# Side-chain replacements in a nanobody against HypA

A protein surface rich in lysine and glutamate poses an awkward problem: a binder must accommodate both signs of charge while competing with water for every hydrogen bond. The site considered here was such a surface, a strand and neighbouring helix on HypA, a nickel metallochaperone for hydrogenase maturation, from the Parcubacteria group. All structures and binding outcomes below were computational predictions, and none was measured.

Target sequence: MHDLHAADLILKLVLSKANENKLLAVKKIVLELGSVIEHGAAINPDNLAFNIKLLARSTPARNAEIVIKPAAGNSWKLAEIEGD

Starting nanobody (VHH): QVQLQESGGGLVAAGGSLRLSCAASGNVFIIIETGWYRQAPGKERELVASITSGGSTSYADSVKGRFTISRDNAKNTVYLAMASLKPEDTAVYYCAAKVSTQRGGRRVINTLYPYWGQGTQVTVSS

Structure prediction before any mutation:
């Protein structure tokens, strides 16, 4: 598993928040991404988005648009989700 | 658009009490979580207390047992009751909110705090 750890944690949080808010489908995910290190390297935003989409294929988030905004610091944050 | 307005700050002697209020107004929204933050001069802003729409609360260790967060849903207002105040509690106190709103026929759920008040000063004298 290359850079899938952050993608897995993010998707789990997305699905948890969707369930808490009774969203049946997630259509958009907005993230803030700092310099998150996995396996000795900072996570590339495009790779992160690809991995989230890969993991989400069998979930309510399977068709979500993923927007990643650069941020200071060394962590990622889930800023909002959008759905119905 | 959500607007937050704090009130209730001021100067108080150590051991005293204050109650801060955070009133929310604006366009169609549902508040899902409100937090109180504070920032002392030269320090980073820190979360002090939070409350969810379901009534679950959380507190920083430094204020547990002394501060109580509560809400009045009818008034769209969240309160921070502060007791046994110490000089170390001196700071600007900010409220912040996460909301659920509508955009183009979809619900938008904040998972960070995008809405902040302007802050209210609390000064605790020894």
């Amino acid at each position: 598993m290359h850079d899938l750890h952050a993608a897995d944690l993010i998707l789990k949080l997305v699905l948890s928040k969707a369930n808490e808010n009774k969203l049946l489908a997630v259509k958009k995910i907005v993230l803030e991404l700092g310099s998150v290190i996995e396996h000795g390297a900072a996570i590339n935003p495009d790779n992160l988005a690809f991995n989230i989409k890969l993991l989400a294929r069998s979930t309510p988030a399977r068709n979500a648009e993923i927007v990643i905004k650069p941020a200071a610091g060394n962590s990622w944050k889930l800023a909002e989700i959008e759905g119905d | 658009q959500v607007q937050l307005q704090e009130s209730g700050g001021g100067l108080v002697a150590a051991g005293g009490s204050l109650r801060l209020s955070c009133a929310a107004s604006g366009n169609v929204f549902i508040i899902i979580e409100t937090g109180w933050y504070r920032q002392a001069p030269g320090k980073e802003r820190e979360l002090v207390a939070s409350i969810t729409s379901g009534g679950s609360t959380s507190y920083a260790d430094s204020v547990k047992g002394r501060f109580t967060i509560s809400r009045d849903n009818a008034k769209n207002t969240v309160y921070l009751a502060m007791a046994s105040l110490k000089p170390e509690d001196t700071a600007v106190y900010y409220c912040a909110a996460k909301v659920s709103t509508q955009r183009g026929g979809r619900r938008v759920i904040n998972t960070l705090y995008p809405y902040w008040g302007q802050g209210t000063q609390v000064t605790v004298s020894s």

Numbering runs sequentially along each chain, without an antibody scheme. Residues belong to the nanobody unless marked as the target's.

In the starting model, CDR3 ran alongside a target strand. R107, I109, T111 and L112 formed backbone hydrogen bonds with target G83, I81 and A79, while R103 and R106 reached the strand's glutamates. A script chose the replacements, and each candidate was built on and compared with the incumbent, the best design up to that point.

## R103Y/R107N

R103Y/R107N scored below the starting design. R103 had formed salt bridges with target E80 and E82. R107 had hydrogen-bonded to the backbone of target N21, K22 and G83 and rested against L23. The candidate had no reliable pose, so its contacts were unknown, but removing two long cations from CDR3 plausibly cost both charge pairing and reach.

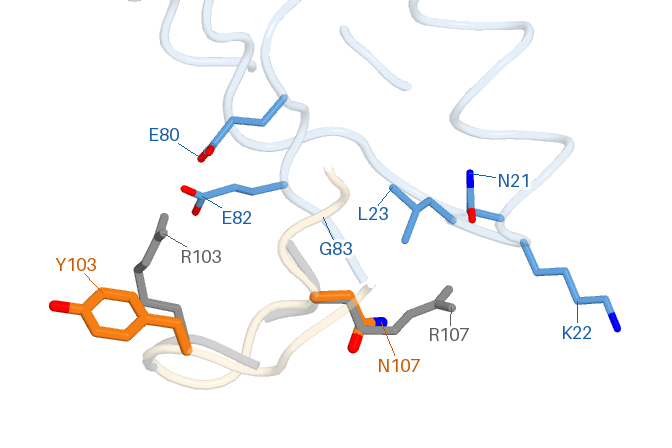
R103Y and R107N near target N21, K22, L23, E80, E82 and G83, with old side chains gray, new ones orange and target residues blue. These views use one predicted model apiece and draw its polar contacts as dashes; the discussion ignores those that don't recur across predictions.

## Q102M/N110H

By the score, Q102M/N110H was superior, and it became the incumbent. CDR3 position 102 had no consistent target contact with either residue, and H110 only grazed target A79 and E80, as N110 had. T111 lost its hydrogen bond to the target E80 backbone. These contacts did not explain the gain.

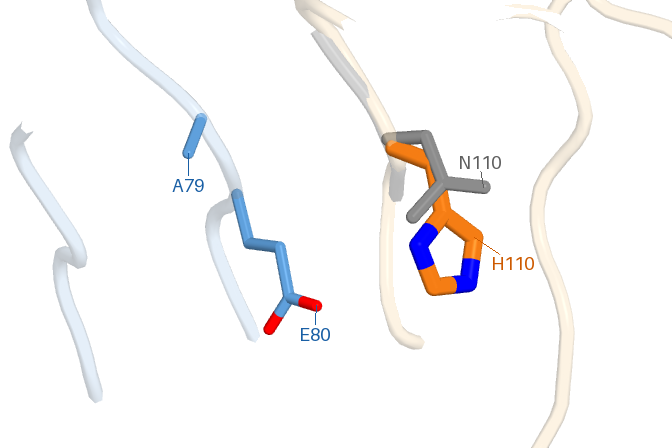
N110H beside target A79 and E80.

## R107G/V108L

The R107G/V108L candidate scored far below the incumbent. It could not be placed with confidence. Glycine removed the side chain that had reached target N21, K22 and L23, and may have loosened the paired strand. V108 had lain against target E80 and E82, and leucine lacks valine's strand-favoring beta branch. Either replacement could have mattered.

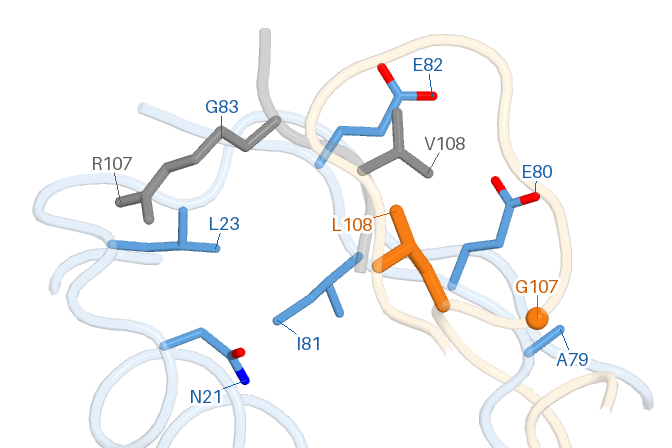
R107G and V108L, laid onto the earlier design's pose, with target N21, L23, A79, E80, I81, E82 and G83.

## S53Y/R106K

S53Y/R106K was inferior by the score. CDR2 position 53 made no lasting contact before or after. In CDR3, K106 still touched target K27 and E82 but lacked arginine's salt bridge to E82. Positive charge alone apparently did not suffice, perhaps because the bridge needed arginine's longer reach and broad guanidinium group.

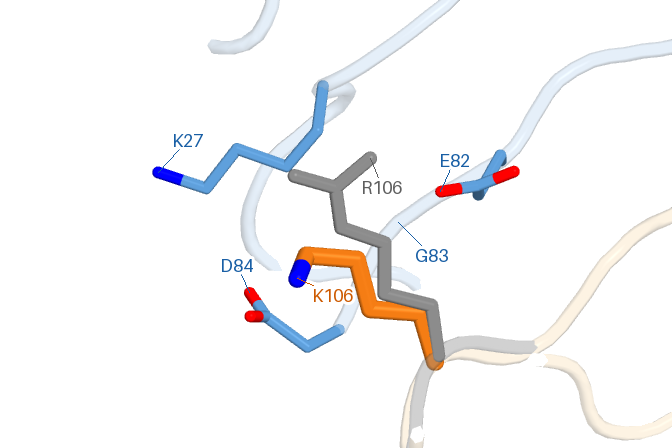
R106K with target K27, E82, G83 and D84.

## R107T/Y113T

With R107T/Y113T, the candidate scored below the incumbent. T107 kept the contact with target L23 and the backbone pairing with G83, but lost the hydrogen bonds to the N21 and K22 backbone, presumably being too short. At CDR3 position 113, threonine gave up tyrosine's hydrogen bond and packing with target E32, which L112 now touched. The two losses could not be weighed separately.

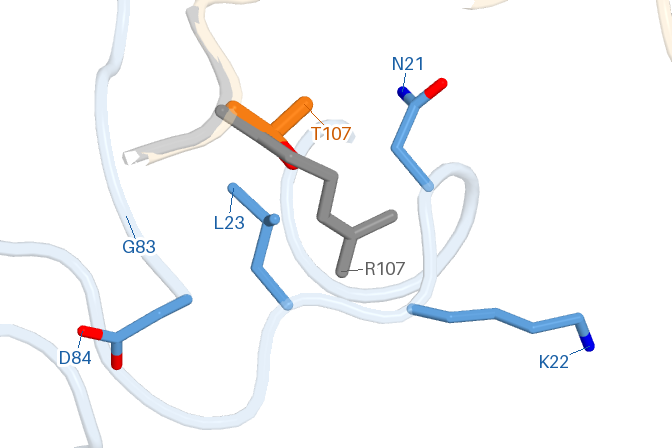
R107T with target N21, K22, L23, G83 and D84.

## V28T/T52K/G54S

V28T/T52K/G54S scored above the incumbent and replaced it. None of the original residues had engaged the target consistently, nor did T28 in CDR1 or S54 in CDR2. K52, however, formed a salt bridge from CDR2 to E20 on the target helix. This attachment outside CDR3 was the likeliest explanation, though it was not tested alone.

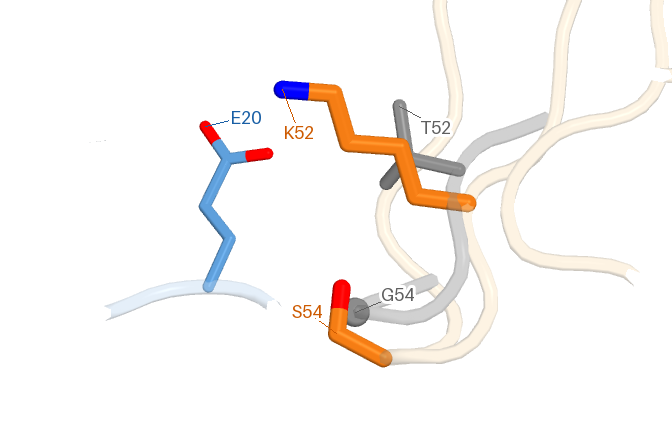
T52K and G54S with target E20.

## K52T/H110D/T111L

The score put K52T/H110D/T111L far below the incumbent. T52 lost the bridge to target E20, and D110 placed a negative charge near target E80. L111 touched target K17 and the stretch from L78 to I81 and kept its backbone pairing with A79, but lacked threonine's additional hydrogen bonds. Y113 also left target E32. The two unfavorable charge changes could have accounted for the drop, leaving leucine's own effect unclear.

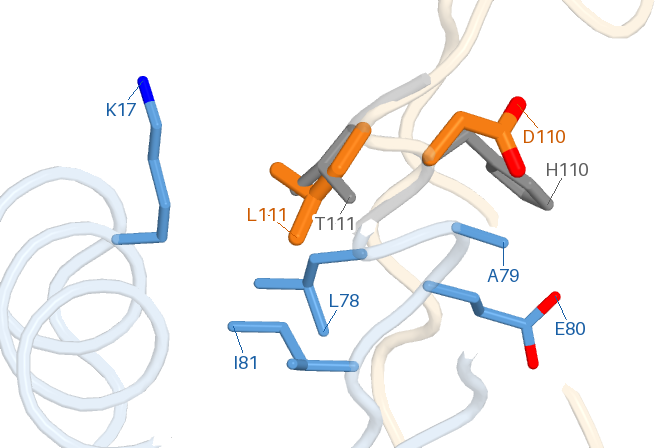
T111L and H110D with target K17, L78, A79, E80 and I81.

## R106K/I109T

R106K/I109T was far inferior by the score. No dependable pose emerged. I109 had nestled against target N21 and I81, between helix and strand, while pairing with the I81 backbone. Threonine kept the beta branch but offered less nonpolar surface, which may have compounded the loss of arginine beside target E82.

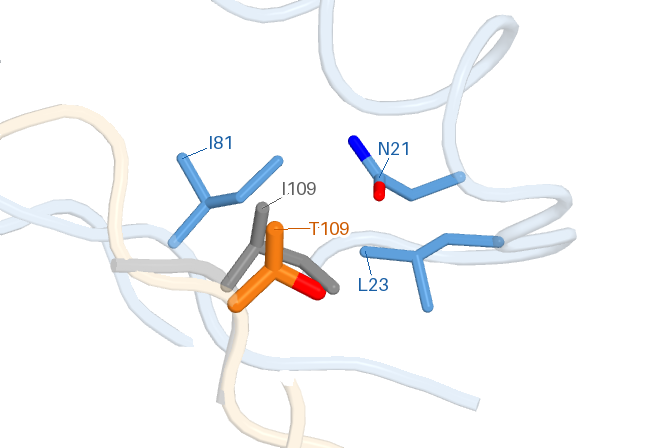
I109T with target N21, L23 and I81.

## L112Q/Y113H

The pair L112Q/Y113H scored well below the incumbent. L112 had covered target E32, K77 and A79. Q112 instead touched K77 and L78 and hydrogen-bonded to the L78 backbone, while H113 lost tyrosine's hold on target E32. I32 in CDR1 gained contact with target N21. The new interactions seemed a poor exchange for the nonpolar cover at this end of CDR3.

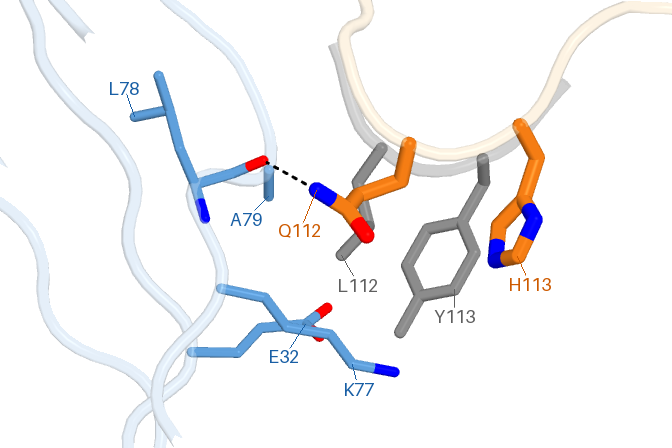
L112Q and Y113H with target E32, K77, L78 and A79.

## T111Y/L112R/Y113G

T111Y/L112R/Y113G also scored far below the incumbent. Its position on the target was too uncertain to read contacts from. The original three residues had engaged target K17, E32 and K77 through A79. A bulky ring, a long cation and a flexible glycine in succession may have disrupted that fit, but none could be singled out.

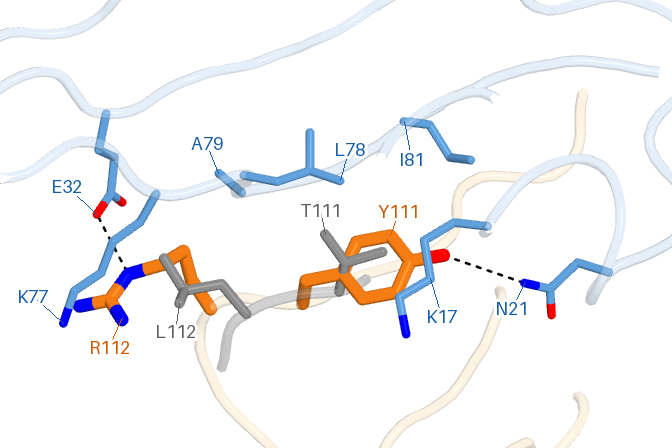
T111Y and L112R with target K17, N21, E32, K77, L78, A79 and I81.

## R107T/I109T/L112M

By the score, R107T/I109T/L112M was greatly inferior. This candidate likewise lacked a trustworthy pose. It shortened the side chain reaching target N21 and K22, made the one against target I81 more polar, and put a more flexible one over target A79. The contacts were plausibly weakened along the whole strand.

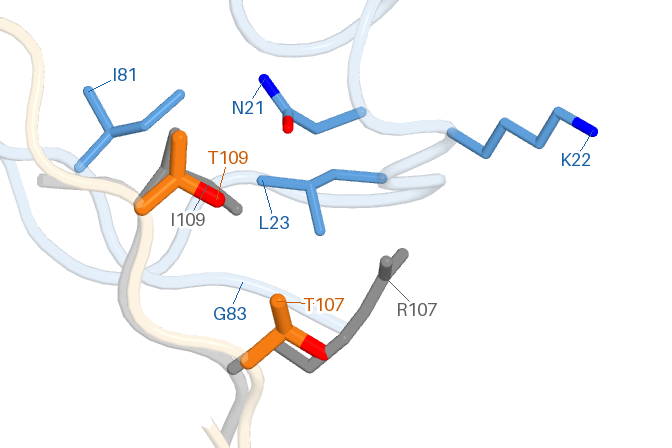
R107T and I109T with target N21, K22, L23, I81 and G83.

## I32F/R106H

I32F/R106H scored below the incumbent. F32 in CDR1 merely brushed target N21, as isoleucine had. H106 hydrogen-bonded to target K27 and D84 and lay against both, as well as E82, but the E82 salt bridge was gone. A mostly neutral histidine apparently could not make up for that ion pair with other contacts.

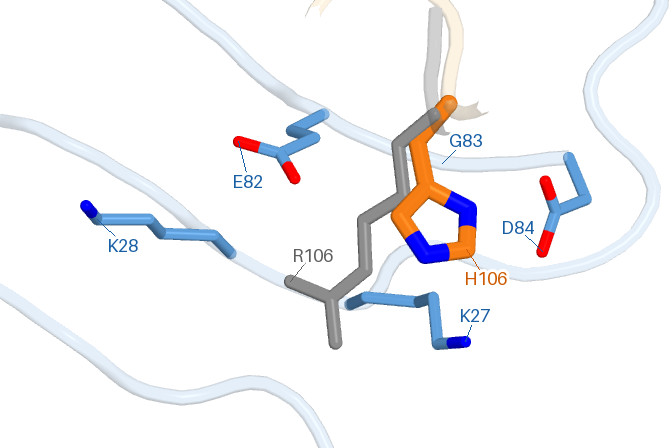
R106H with target K27, K28, E82, G83 and D84.

## T111A/L112K

The T111A/L112K candidate was inferior by a wide margin in the score. A111 kept backbone pairing with target A79 and touched L78, but no longer reached K17. K112 gained a salt bridge to target E32 and still touched A79, while losing K77. Y113 left target E32, and K98 in CDR3 came near the similarly charged target K17. The new bridge probably did not repay the lost packing.

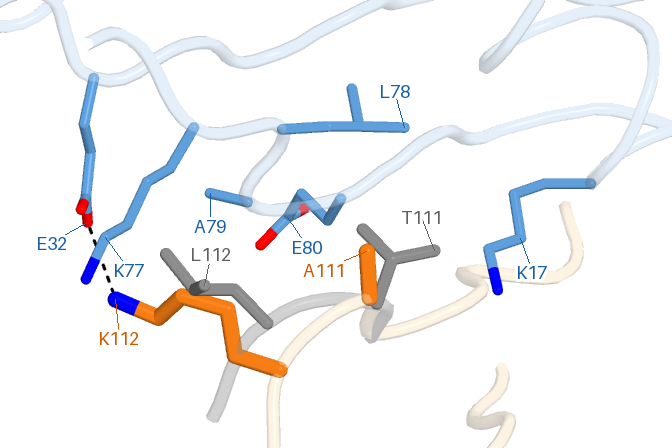
T111A and L112K with target K17, E32, K77, L78, A79 and E80.

## F29S/T111L

F29S/T111L scored above the incumbent and was carried forward. CDR1 position 29 had no regular target contact either way. L111 traded threonine's extra hydrogen bonds for nonpolar contact with target L78, keeping the K17 contact and A79 backbone pairing. K52 also settled against target E20.

The gain came although Y113 left target E32 and like charges approached each other, E33 near target E20 and K98 near target K17. Leucine plausibly suited L78 and the hydrocarbon stem of K17, though F29S may have contributed. The earlier drop with L111 therefore probably reflected its companion replacements.

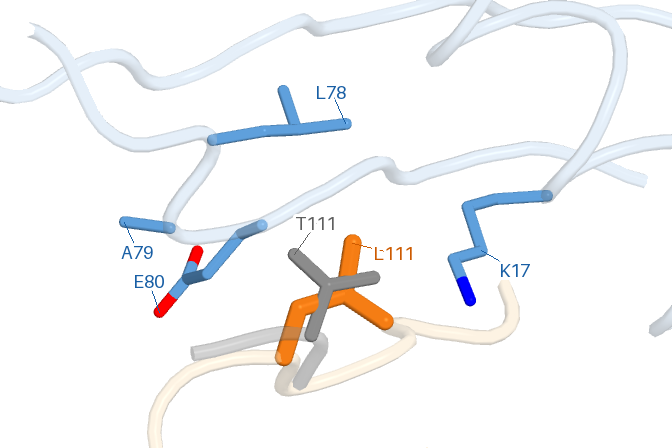
T111L with target K17, L78, A79 and E80.

## R107D/L112A

R107D/L112A scored far below the new incumbent. D107 preserved the target L23 contact and G83 pairing but lost the bonds to the N21 and K22 backbone. Aspartate is short and cannot donate hydrogen bonds to carbonyls as arginine can. A112 lost leucine's contacts with target E32, K77 and A79. Extra packing by R103 and L111 along the strand evidently did not compensate.

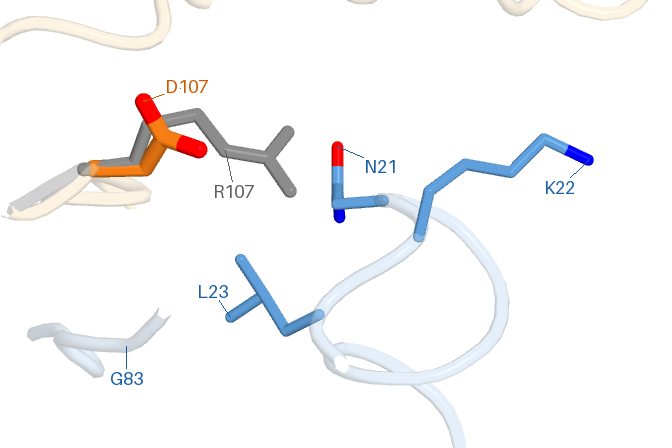
R107D with target N21, K22, L23 and G83.

## K52L/H110S

K52L/H110S proved much inferior by the score. L52 still touched target E20 and removed a positive charge near target K17, but could not form the salt bridge. S110 remained at the fringe of target A79 and E80, and R106 lost its bridge to target E82. The result suggested that lysine's attraction to E20 outweighed its repulsion from K17.

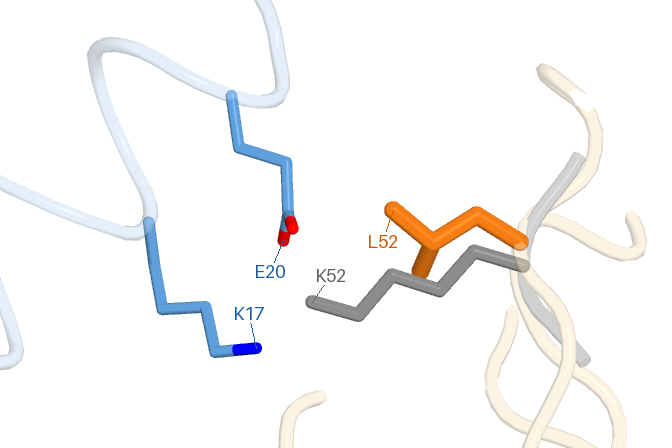
K52L with target K17 and E20.

## R106N/I109L/L111W

The triple replacement R106N/I109L/L111W scored far below the incumbent. N106 exchanged the target E82 salt bridge for hydrogen bonds to K27 and E82. L109 added contact with target L23, and W111 with target A79 and E80, both keeping their backbone pairing. The like-charge approaches of E33 and K98 also disappeared. The lost bridge was the clearest liability, though the broader contacts may also have fitted poorly.

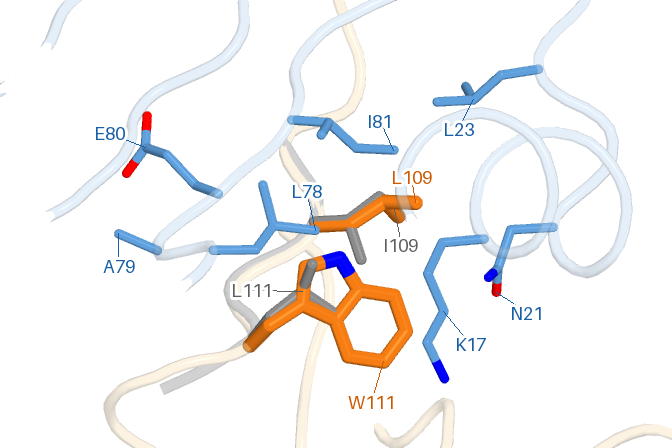
I109L and L111W with target K17, N21, L23, L78, A79, E80 and I81.

## I32T/R106N

I32T/R106N was far inferior by the score. T32 lost isoleucine's marginal contact with target N21, and N106 again hydrogen-bonded to target K27 and E82 without a salt bridge. R103 and L111 gained some packing, while L112 left target E32. Two large drops sharing R106N strengthened the case for arginine, without isolating it.

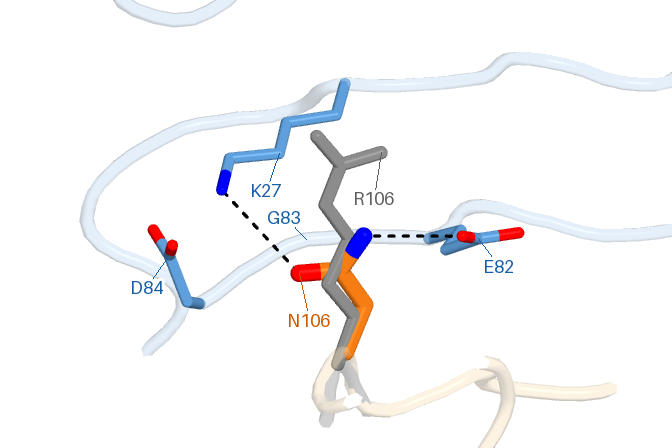
R106N with target K27, E82, G83 and D84.

## The resulting design

The best design overall carried V28T/F29S/T52K/G54S/Q102M/N110H/T111L. It scored far above the start, and its interface was predicted with confidence.

Final sequence: QVQLQESGGGLVAAGGSLRLSCAASGNTSIIIETGWYRQAPGKERELVASIKSSGSTSYADSVKGRFTISRDNAKNTVYLAMASLKPEDTAVYYCAAKVSTMRGGRRVIHLLYPYWGQGTQVTVSS

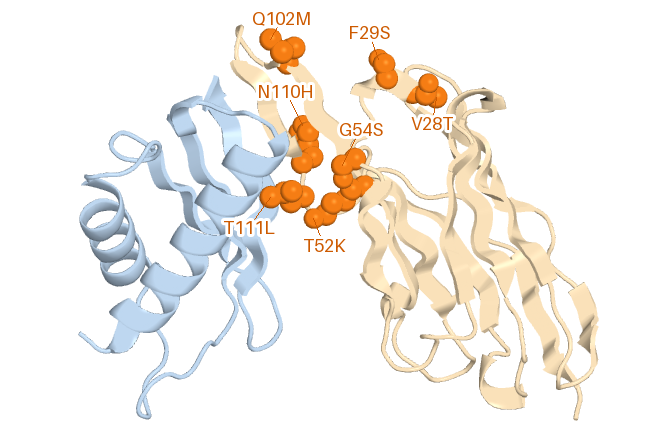
The whole final complex, with the target pale blue, the nanobody pale orange and side chains differing from the start as orange spheres.

## What this target wants from a binder

The predictions favored a CDR3 paired with the target strand through the backbones of positions 107, 109 and 111. Along it, they favored medium-sized aliphatic side chains: V108 against target E80 and E82, I109 against N21 and I81, L111 against K17 and L78, and L112 against E32, K77 and A79. Y113's hydrogen bond to target E32 appeared dispensable.

Around that core, the predictions favored long cations: R103 for target E80 and E82, R106 for E82, K52 for E20, and R107 for the backbone of N21 and K22. Candidates fared worse when they replaced these residues, put an acid at 110, made 109 polar, gave 111 an alanine or aromatic ring, or replaced L112. Because replacements always came in groups, these preferences were inferences, but added contacts repeatedly failed to make up for a lost salt bridge.